Scientist: The surface this nanobody covers is a patch of helix and loop, with a little strand, on 3-hydroxyacyl-[acyl-carrier-protein] dehydratase FabZ from Actinomycetota. Numbering runs sequentially along each chain, with no antibody scheme.

The target sequence is: MTTHDPREFIPHRPPFLLVDTITELQPGVSGRGSYAVPHDLAILAGHFPDNPILPGVYQVEAIAQMGAAVVLSDERYAGSLPLFGGIDRARFRRVVRPGDVLELSIEMTSLSARAGKGQGRATVGGDLCADISLFFIIAPAGS

The starting nanobody is: EVQLVESGGGLVQAGGSLRLSCVASGITVSGRFMAWYRQPPGNERDWVATINGGVTFYADSVKGRFTVSRDNAKNTLYLQMNSLEPEDTATYYCWDLRSKIWGQGTLVTVSS

In silico complex, binder last:
């Protein structure tokens, strides 16, 4: 199975690219990927000094970037920009630290011309860290 | 049956240009998510460029030098490679996301 560079599918770039590899991708349907939390991630100096913990909202963003890959790889949405429309539910089950590898998954539960909804998860070593329900506003390119 | 056939590779001096072609059959290239990859000798296959509808993305190492495009009438995907460097030496592959099919590859050798 060939892993893919997320930059192939989405416009996100460092320092706000929170997916290292995409391991499975079904356009418009679902995707899987991973993110190894860097020890030198700049925000960890402040969250928290001497006790670095990945903020839960960074897990939400990583999952959302997987969702963007799923949407943008679908030919119907070429050139579009998926923006956060909202977070319907987020549950955080386990603290995530530098050196942890997040395994990310998302499934689209609905997808229309201007909006999509997804259910996503992040795990470390098989243990659930985040369980997220979110939706995107899909903005056409140049709008 | 989906087939992708790359051509246009060869030996070129540093600073030179080549255009690679990927002729498709069994699919229509128009509007599809397609990509170019390359495999340098002794290394893993690396992403080079994506075209999806009218949108293109490039790996940092080739941005500004390579251009992906397609000719829908000829059902062909192109990779225009300018300002070639020895580091661009690789077998170049065409890939179609929806079918998951790879071409056989075309070898590009850039001499110093």
């Amino acid at each position: 199975m060939t892993t893919h560079d997320p930059r192939e599918f989405i416009p996100h770039r460092p320092p706000f690219l929170l997916v290292d590899t995409i391991t499975e991708l079904q356009p418009g349907v679902s995707g899987r990927g991973s993110y190894a939390v860097p020890h030198d991630l700049a925000i960890l100096a402040g969250h928290f000094p001497d006790n670095p913990i990945l903020p839960g909202v960074y897990q939400v963003e990583a999952i959302a970037q997987m969702g963007a890959a799923v949407v943008l790889s679908d030919e119907r949405y070429a050139g579009s920009l998926p923006l956060f429309g909202g977070i319907d539910r987020a549950r955080f089950r386990r603290v995530v630290r530098p050196g942890d590898v997040l395994e990310l998954s998302i499934e689209m539960t609905s997808l229309s011309a201007r909006a999509g909804k997804g259910q996503g998860r992040a795990t470390v070593g098989g243990d659930l860290c985040a369980d997220i329900s979110l939706f995107f506003i899909i903005a056409p390119a140049g709008s | 049956e989906v087939q992708l056939v790359e051509s246009g590779g060869g030996l070129v001096q540093a600073g030179g240009s080549l255009r690679l072609s990927c002729v498709a059959s069994g699919i229509t290239v128009s509007g599809r998510f397609m990509a170019w990859y390359r495999q340098p000798p002794g290394n893993e296959r690396d992403w080079v460029a994506t075209i999806n509808g009218g949108v293109t993305f490039y790996a940092d190492s080739v941005k500004g030098r390579f251009t992906v495009s397609r000719d829908n009438a000829k059902n062909t995907l192109y990779l225009q490679m300018n300002s070639l460097e020895p580091e661009d030496t690789a077998t170049y592959y065409c890939w179609d996301l929806r079918s998951k099919i790879w071409g056989q590859g075309t070898l590009v050798t850039v001499s110093s």

How does it sit on that patch?

Colleague: All the structures and binding effects here come from computation, and none from measurement. The binder's CDR1 lies against target F9, S73 and E75, its CDR2 against E8, I10, P11, L72 and A78, and its CDR3 against H4, L25 and P27. The framework joins in too, with binder Y37 hydrogen bonding to target H4 and E8, and binder D60 forming a salt bridge with target R7.

Scientist: What does F57Q do, in the binder's CDR2?

Colleague: It is predicted to destabilize the complex. Binder F57 rests against target I10 and P11, both nonpolar, and glutamine probably covers them less well than a broad ring does. The mutant has no reliable pose, so that remains an inference.

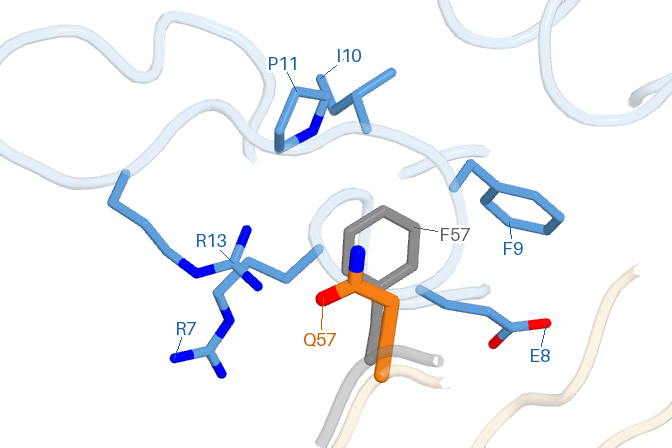
F57Q near target R7, E8, F9, I10, P11 and R13, with the old side chain gray, the new one orange and the target's residues blue. Only one of the repeated predictions is pictured each time, with dashes for its possible hydrogen bonds; the discussion ignores those that don't recur across predictions.

Scientist: And G31N, in CDR1?

Colleague: It is predicted to be tolerated, with essentially no change. Glycine and asparagine both only graze target E75, so the added amide seems to find little to do. The starting design stays.

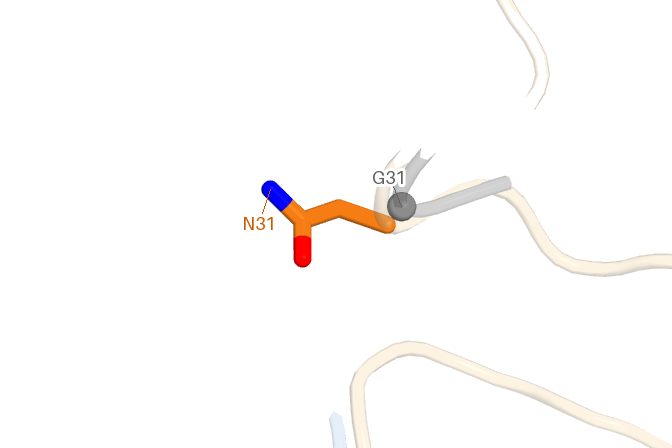
G31N, with no target residue close enough to be drawn.

Scientist: How about G53T, in CDR2?

Colleague: Predicted affinity falls. Binder G53 just brushes target A78. A branched threonine could crowd that spot or restrict a backbone shape that glycine allows, but the mutant's placement is too uncertain to tell which.

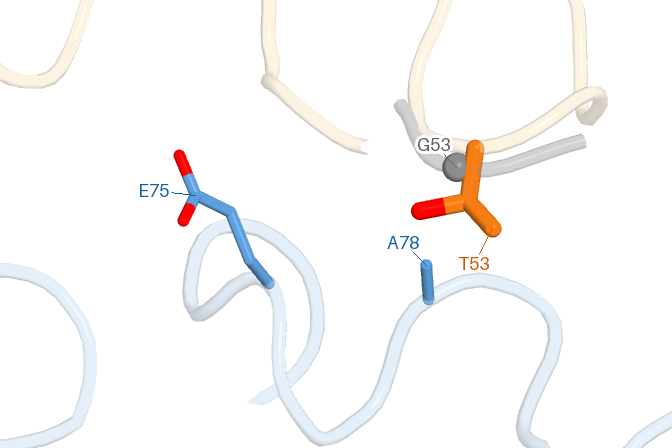
G53T beside target E75 and A78.

Scientist: What happens with F33Y/F57V, one mutation in CDR1 and one in CDR2?

Colleague: That mutant is predicted to bind far more weakly, and it has no dependable pose. Binder F33 normally sits against target F9 and S73, where an added hydroxyl may lack room. Valine at binder position 57 offers much less surface to target I10 and P11. Either mutation, or both, could be responsible.

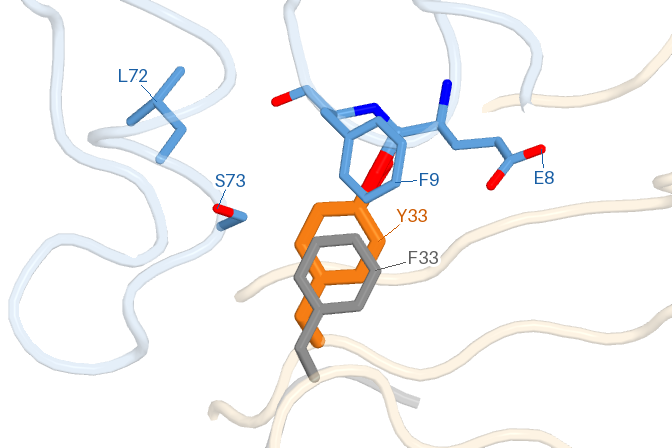
F33Y, one of the two mutations, with target E8, F9, L72 and S73.

Scientist: What about R32Y, in CDR1?

Colleague: It is computed to be unfavorable. Binder R32 leans on target E75, though without a salt bridge. Tyrosine replaces a flexible, positive side chain with a large, rigid ring that may fit poorly there. With no trustworthy pose for the mutant, the cause stays open.

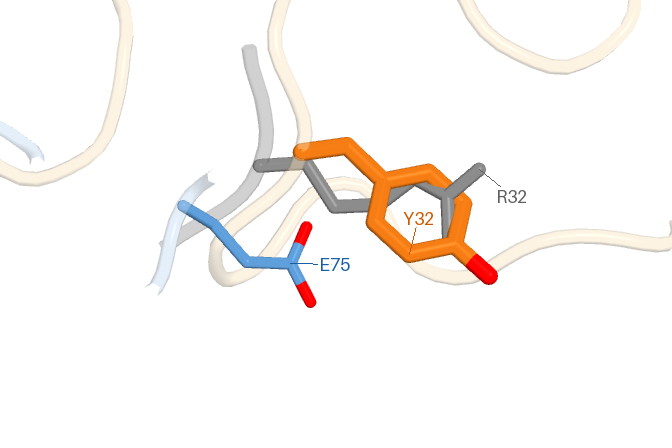
R32Y next to target E75.

Scientist: How does F57L fare?

Colleague: It is predicted to be damaging, and again the pose is uncertain. Leucine is nonpolar like phenylalanine, so hydrophobicity alone does not appear to satisfy target I10 and P11. Reach or shape probably matters as well. The starting design is still the best design so far.

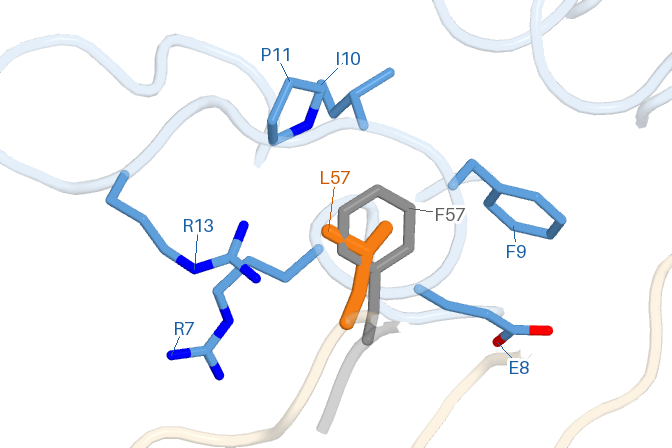
F57L with target R7, E8, F9, I10, P11 and R13.

Scientist: And F33L, in CDR1?

Colleague: This mutation is predicted to stabilize the complex. Leucine nestles against target F9 and S73, just as phenylalanine does, so the contacts alone don't explain the gain. A smaller, more adaptable nonpolar side chain may simply fit the space more comfortably. This mutant becomes the best design so far.

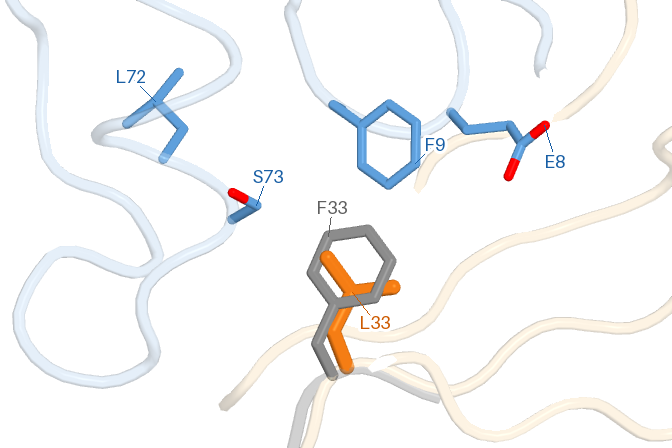
F33L with target E8, F9, L72 and S73.

Scientist: On that background, what does A35V/F57R do, in CDR1 and CDR2?

Colleague: Predicted affinity rises sharply. Binder A35 has no lasting contact with the target, while valine just reaches target E8. Arginine at binder position 57 keeps the packing against target I10 and P11 and extends it to F9. Its long chain and flat guanidinium group plausibly supply the reach that leucine and glutamine lack.

The gain comes even though binder W47 loses touch with target D5 and the salt bridge from binder D60 to target R7 disappears. Neither mutation appears alone, so the credit belongs to the pair. Both are carried forward with F33L.

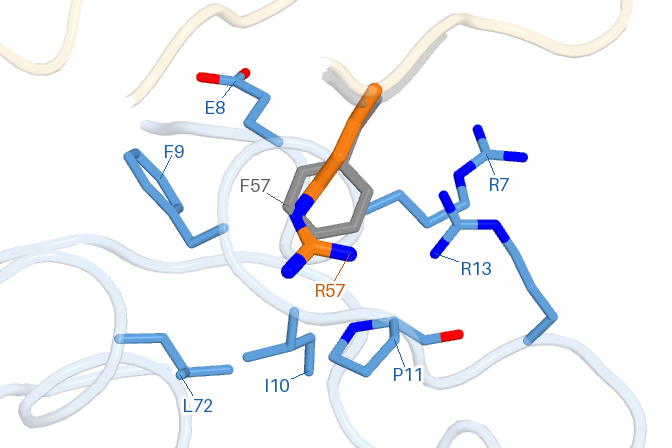
F57R, one of the two mutations, with target R7, E8, F9, I10, P11, R13 and L72.

Scientist: What is the effect of N52L, in CDR2?

Colleague: The mutant is predicted to bind more weakly than the best design so far. Binder N52 hydrogen bonds to the backbone of target L72, which a leucine side chain cannot do. Leucine instead lies against target S73, E75 and A78. Elsewhere, binder T50 gains packing against target E8, while binder L97 loses target L25. The new packing apparently fails to repay those losses, so asparagine stays.

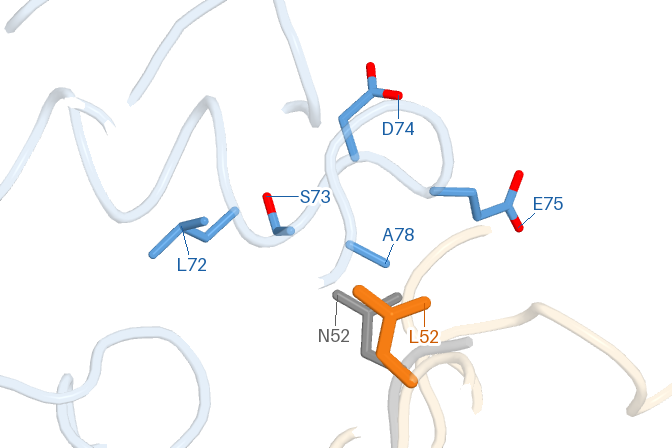
N52L with target L72, S73, D74, E75 and A78.

Scientist: And G31H/L33F, both in CDR1?

Colleague: Together they are computed to be unfavorable. Histidine at binder position 31 hardly meets target E75, much like glycine, and the restored phenylalanine touches the same target F9 and S73. Binder R32 settles against target E75, and binder L97 gains target S73 but loses L25. The result agrees with the earlier preference for leucine at position 33, though histidine may contribute. Neither mutation is kept.

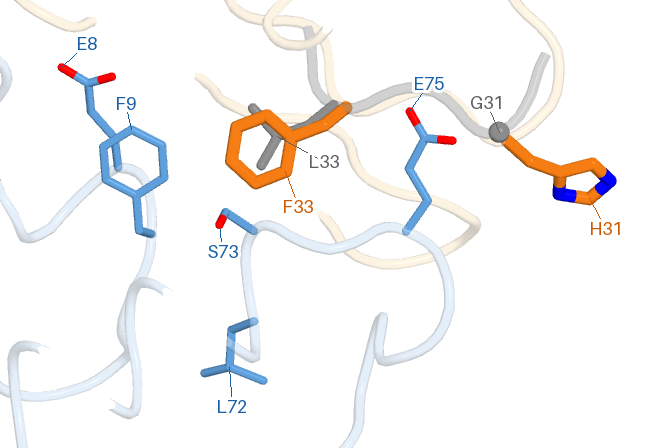
G31H/L33F with target E8, F9, L72, S73 and E75.

Scientist: What about R32H?

Colleague: It is predicted to be advantageous. In the best design so far, binder R32 only skims target E75, and histidine does the same. The differences appear elsewhere: the backbone of binder L33 gains a hydrogen bond to target E75, and binder R98 in CDR3 gains packing against target P27 and a salt bridge with D74.

The benefit therefore looks indirect. Histidine is more compact than either arginine or tyrosine, and may let the neighboring loops settle closer to the target. R32H joins the mutations carried forward.

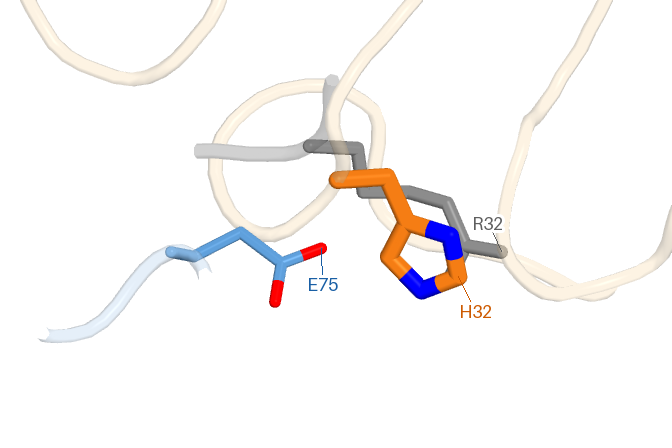
R32H next to target E75.

Scientist: How does W95T do, in CDR3?

Colleague: It is predicted to destabilize the complex. The large ring of binder W95 lies against target H4, whereas threonine makes no persistent contact. Binder K100 also loses its hydrogen bond to the backbone of target L25, although binder L97 picks up target F9. Tryptophan probably both covers H4 and helps hold CDR3 in position, so it stays.

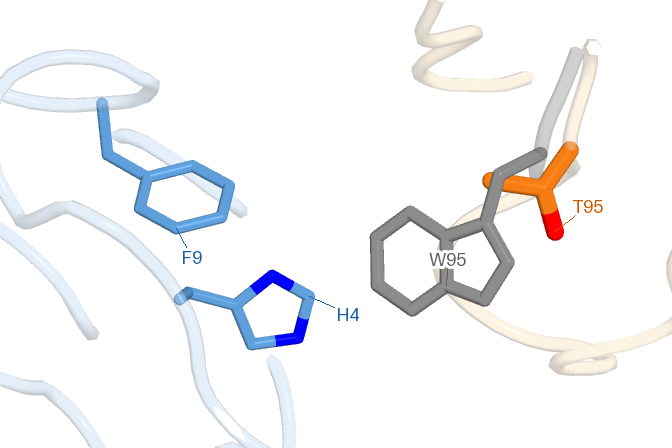
W95T with target H4 and F9.

Scientist: And V35M/T50A, in CDR1 and CDR2?

Colleague: Predicted affinity falls steeply, and the mutant cannot be placed with any certainty. Binder T50 both packs against target E8 and hydrogen bonds to its backbone, and alanine lacks the hydroxyl for that bond. Binder V35 sits at the fringe of the same glutamate, where a longer methionine might cause crowding. Both mutations disturb the surroundings of E8, but their effects can't be separated.

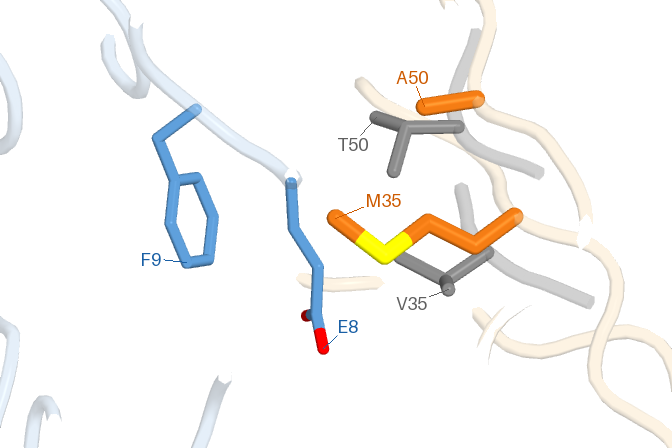
V35M/T50A with target E8 and F9.

Scientist: What does T50I/R98A do, in CDR2 and CDR3?

Colleague: The pair is predicted to be severely damaging, and no convincing pose emerges. Isoleucine keeps the branching of binder T50 but drops its hydroxyl, and presumably the bond to target E8. Alanine removes the side chain of binder R98, which packs against target P27 and E75 and forms salt bridges with D74 and E75. Either loss could be costly, and this mutant doesn't tell them apart.

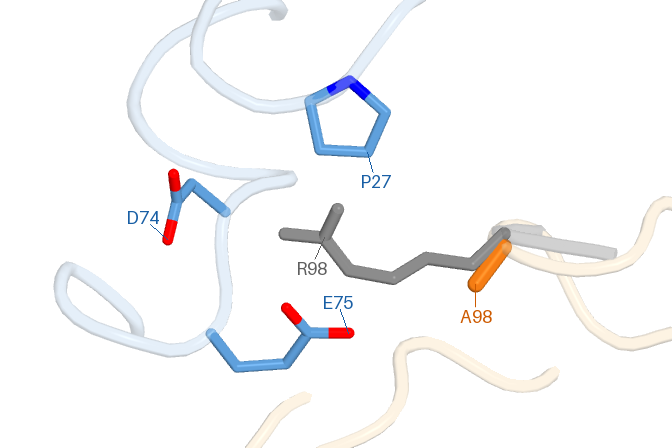
R98A, with the mutant laid onto the earlier design's pose, beside target P27, D74 and E75.

Scientist: What about L33I/R57L, in CDR1 and CDR2?

Colleague: It is computed to be strongly unfavorable. Isoleucine at binder position 33 keeps target S73 and the backbone hydrogen bond to E75, and now packs against E75, but it loses F9. Leucine at binder position 57 holds target F9 and P11 but loses I10.

CDR3 changes too. Binder L97 trades target L25 and P27 for F9, binder R98 loses P27, and binder D96 comes close to target E75, where like charges should repel. The salt bridge from binder D60 to target R7 returns, yet doesn't compensate. The whole interface appears to shift, and neither mutation can be blamed alone.

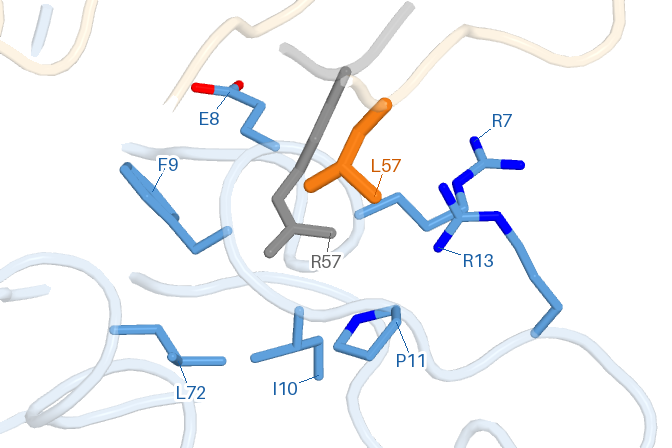
R57L, one of the two mutations, with target R7, E8, F9, I10, P11, R13 and L72.

Scientist: Which design is best overall, then?

Colleague: The one carrying R32H/F33L/A35V/F57R. It is predicted to bind far more tightly than the starting nanobody, and its interface is modelled with confidence.

Its sequence is: EVQLVESGGGLVQAGGSLRLSCVASGITVSGHLMVWYRQPPGNERDWVATINGGVTRYADSVKGRFTVSRDNAKNTLYLQMNSLEPEDTATYYCWDLRSKIWGQGTLVTVSS

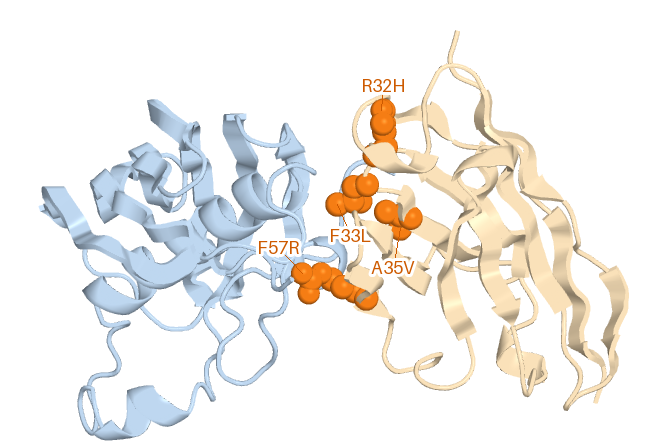
The whole final complex, with the target pale blue, the binder pale orange and the side chains that differ from the start as orange spheres.

Scientist: What does this target want from a binder?

Colleague: The predictions favor well-fitted packing around target F9, I10 and P11. That means leucine at binder position 33 and a long side chain at 57, best seen as arginine together with valine at 35. They favor small polar side chains facing the exposed target backbone, with N52 bonding to L72 and probably T50 to E8, though T50 only ever changes alongside another residue.

Target H4 suits a large ring at binder position 95. The acidic D74 and E75 pair with binder R98, whose separate contribution is unknown, and compact histidine at 32 seems to help that arrangement. Binder L97 and K100 hold the edge around target L25 and P27, while framework Y37, R45, W47 and W102 between them cover target M1, H4, R7 and E8.

The predictions argue against leucine or glutamine at binder position 57, tyrosine at 32, a ring at 33, threonine in place of G53 or W95, and trading the hydrogen bond at 52 for nonpolar packing.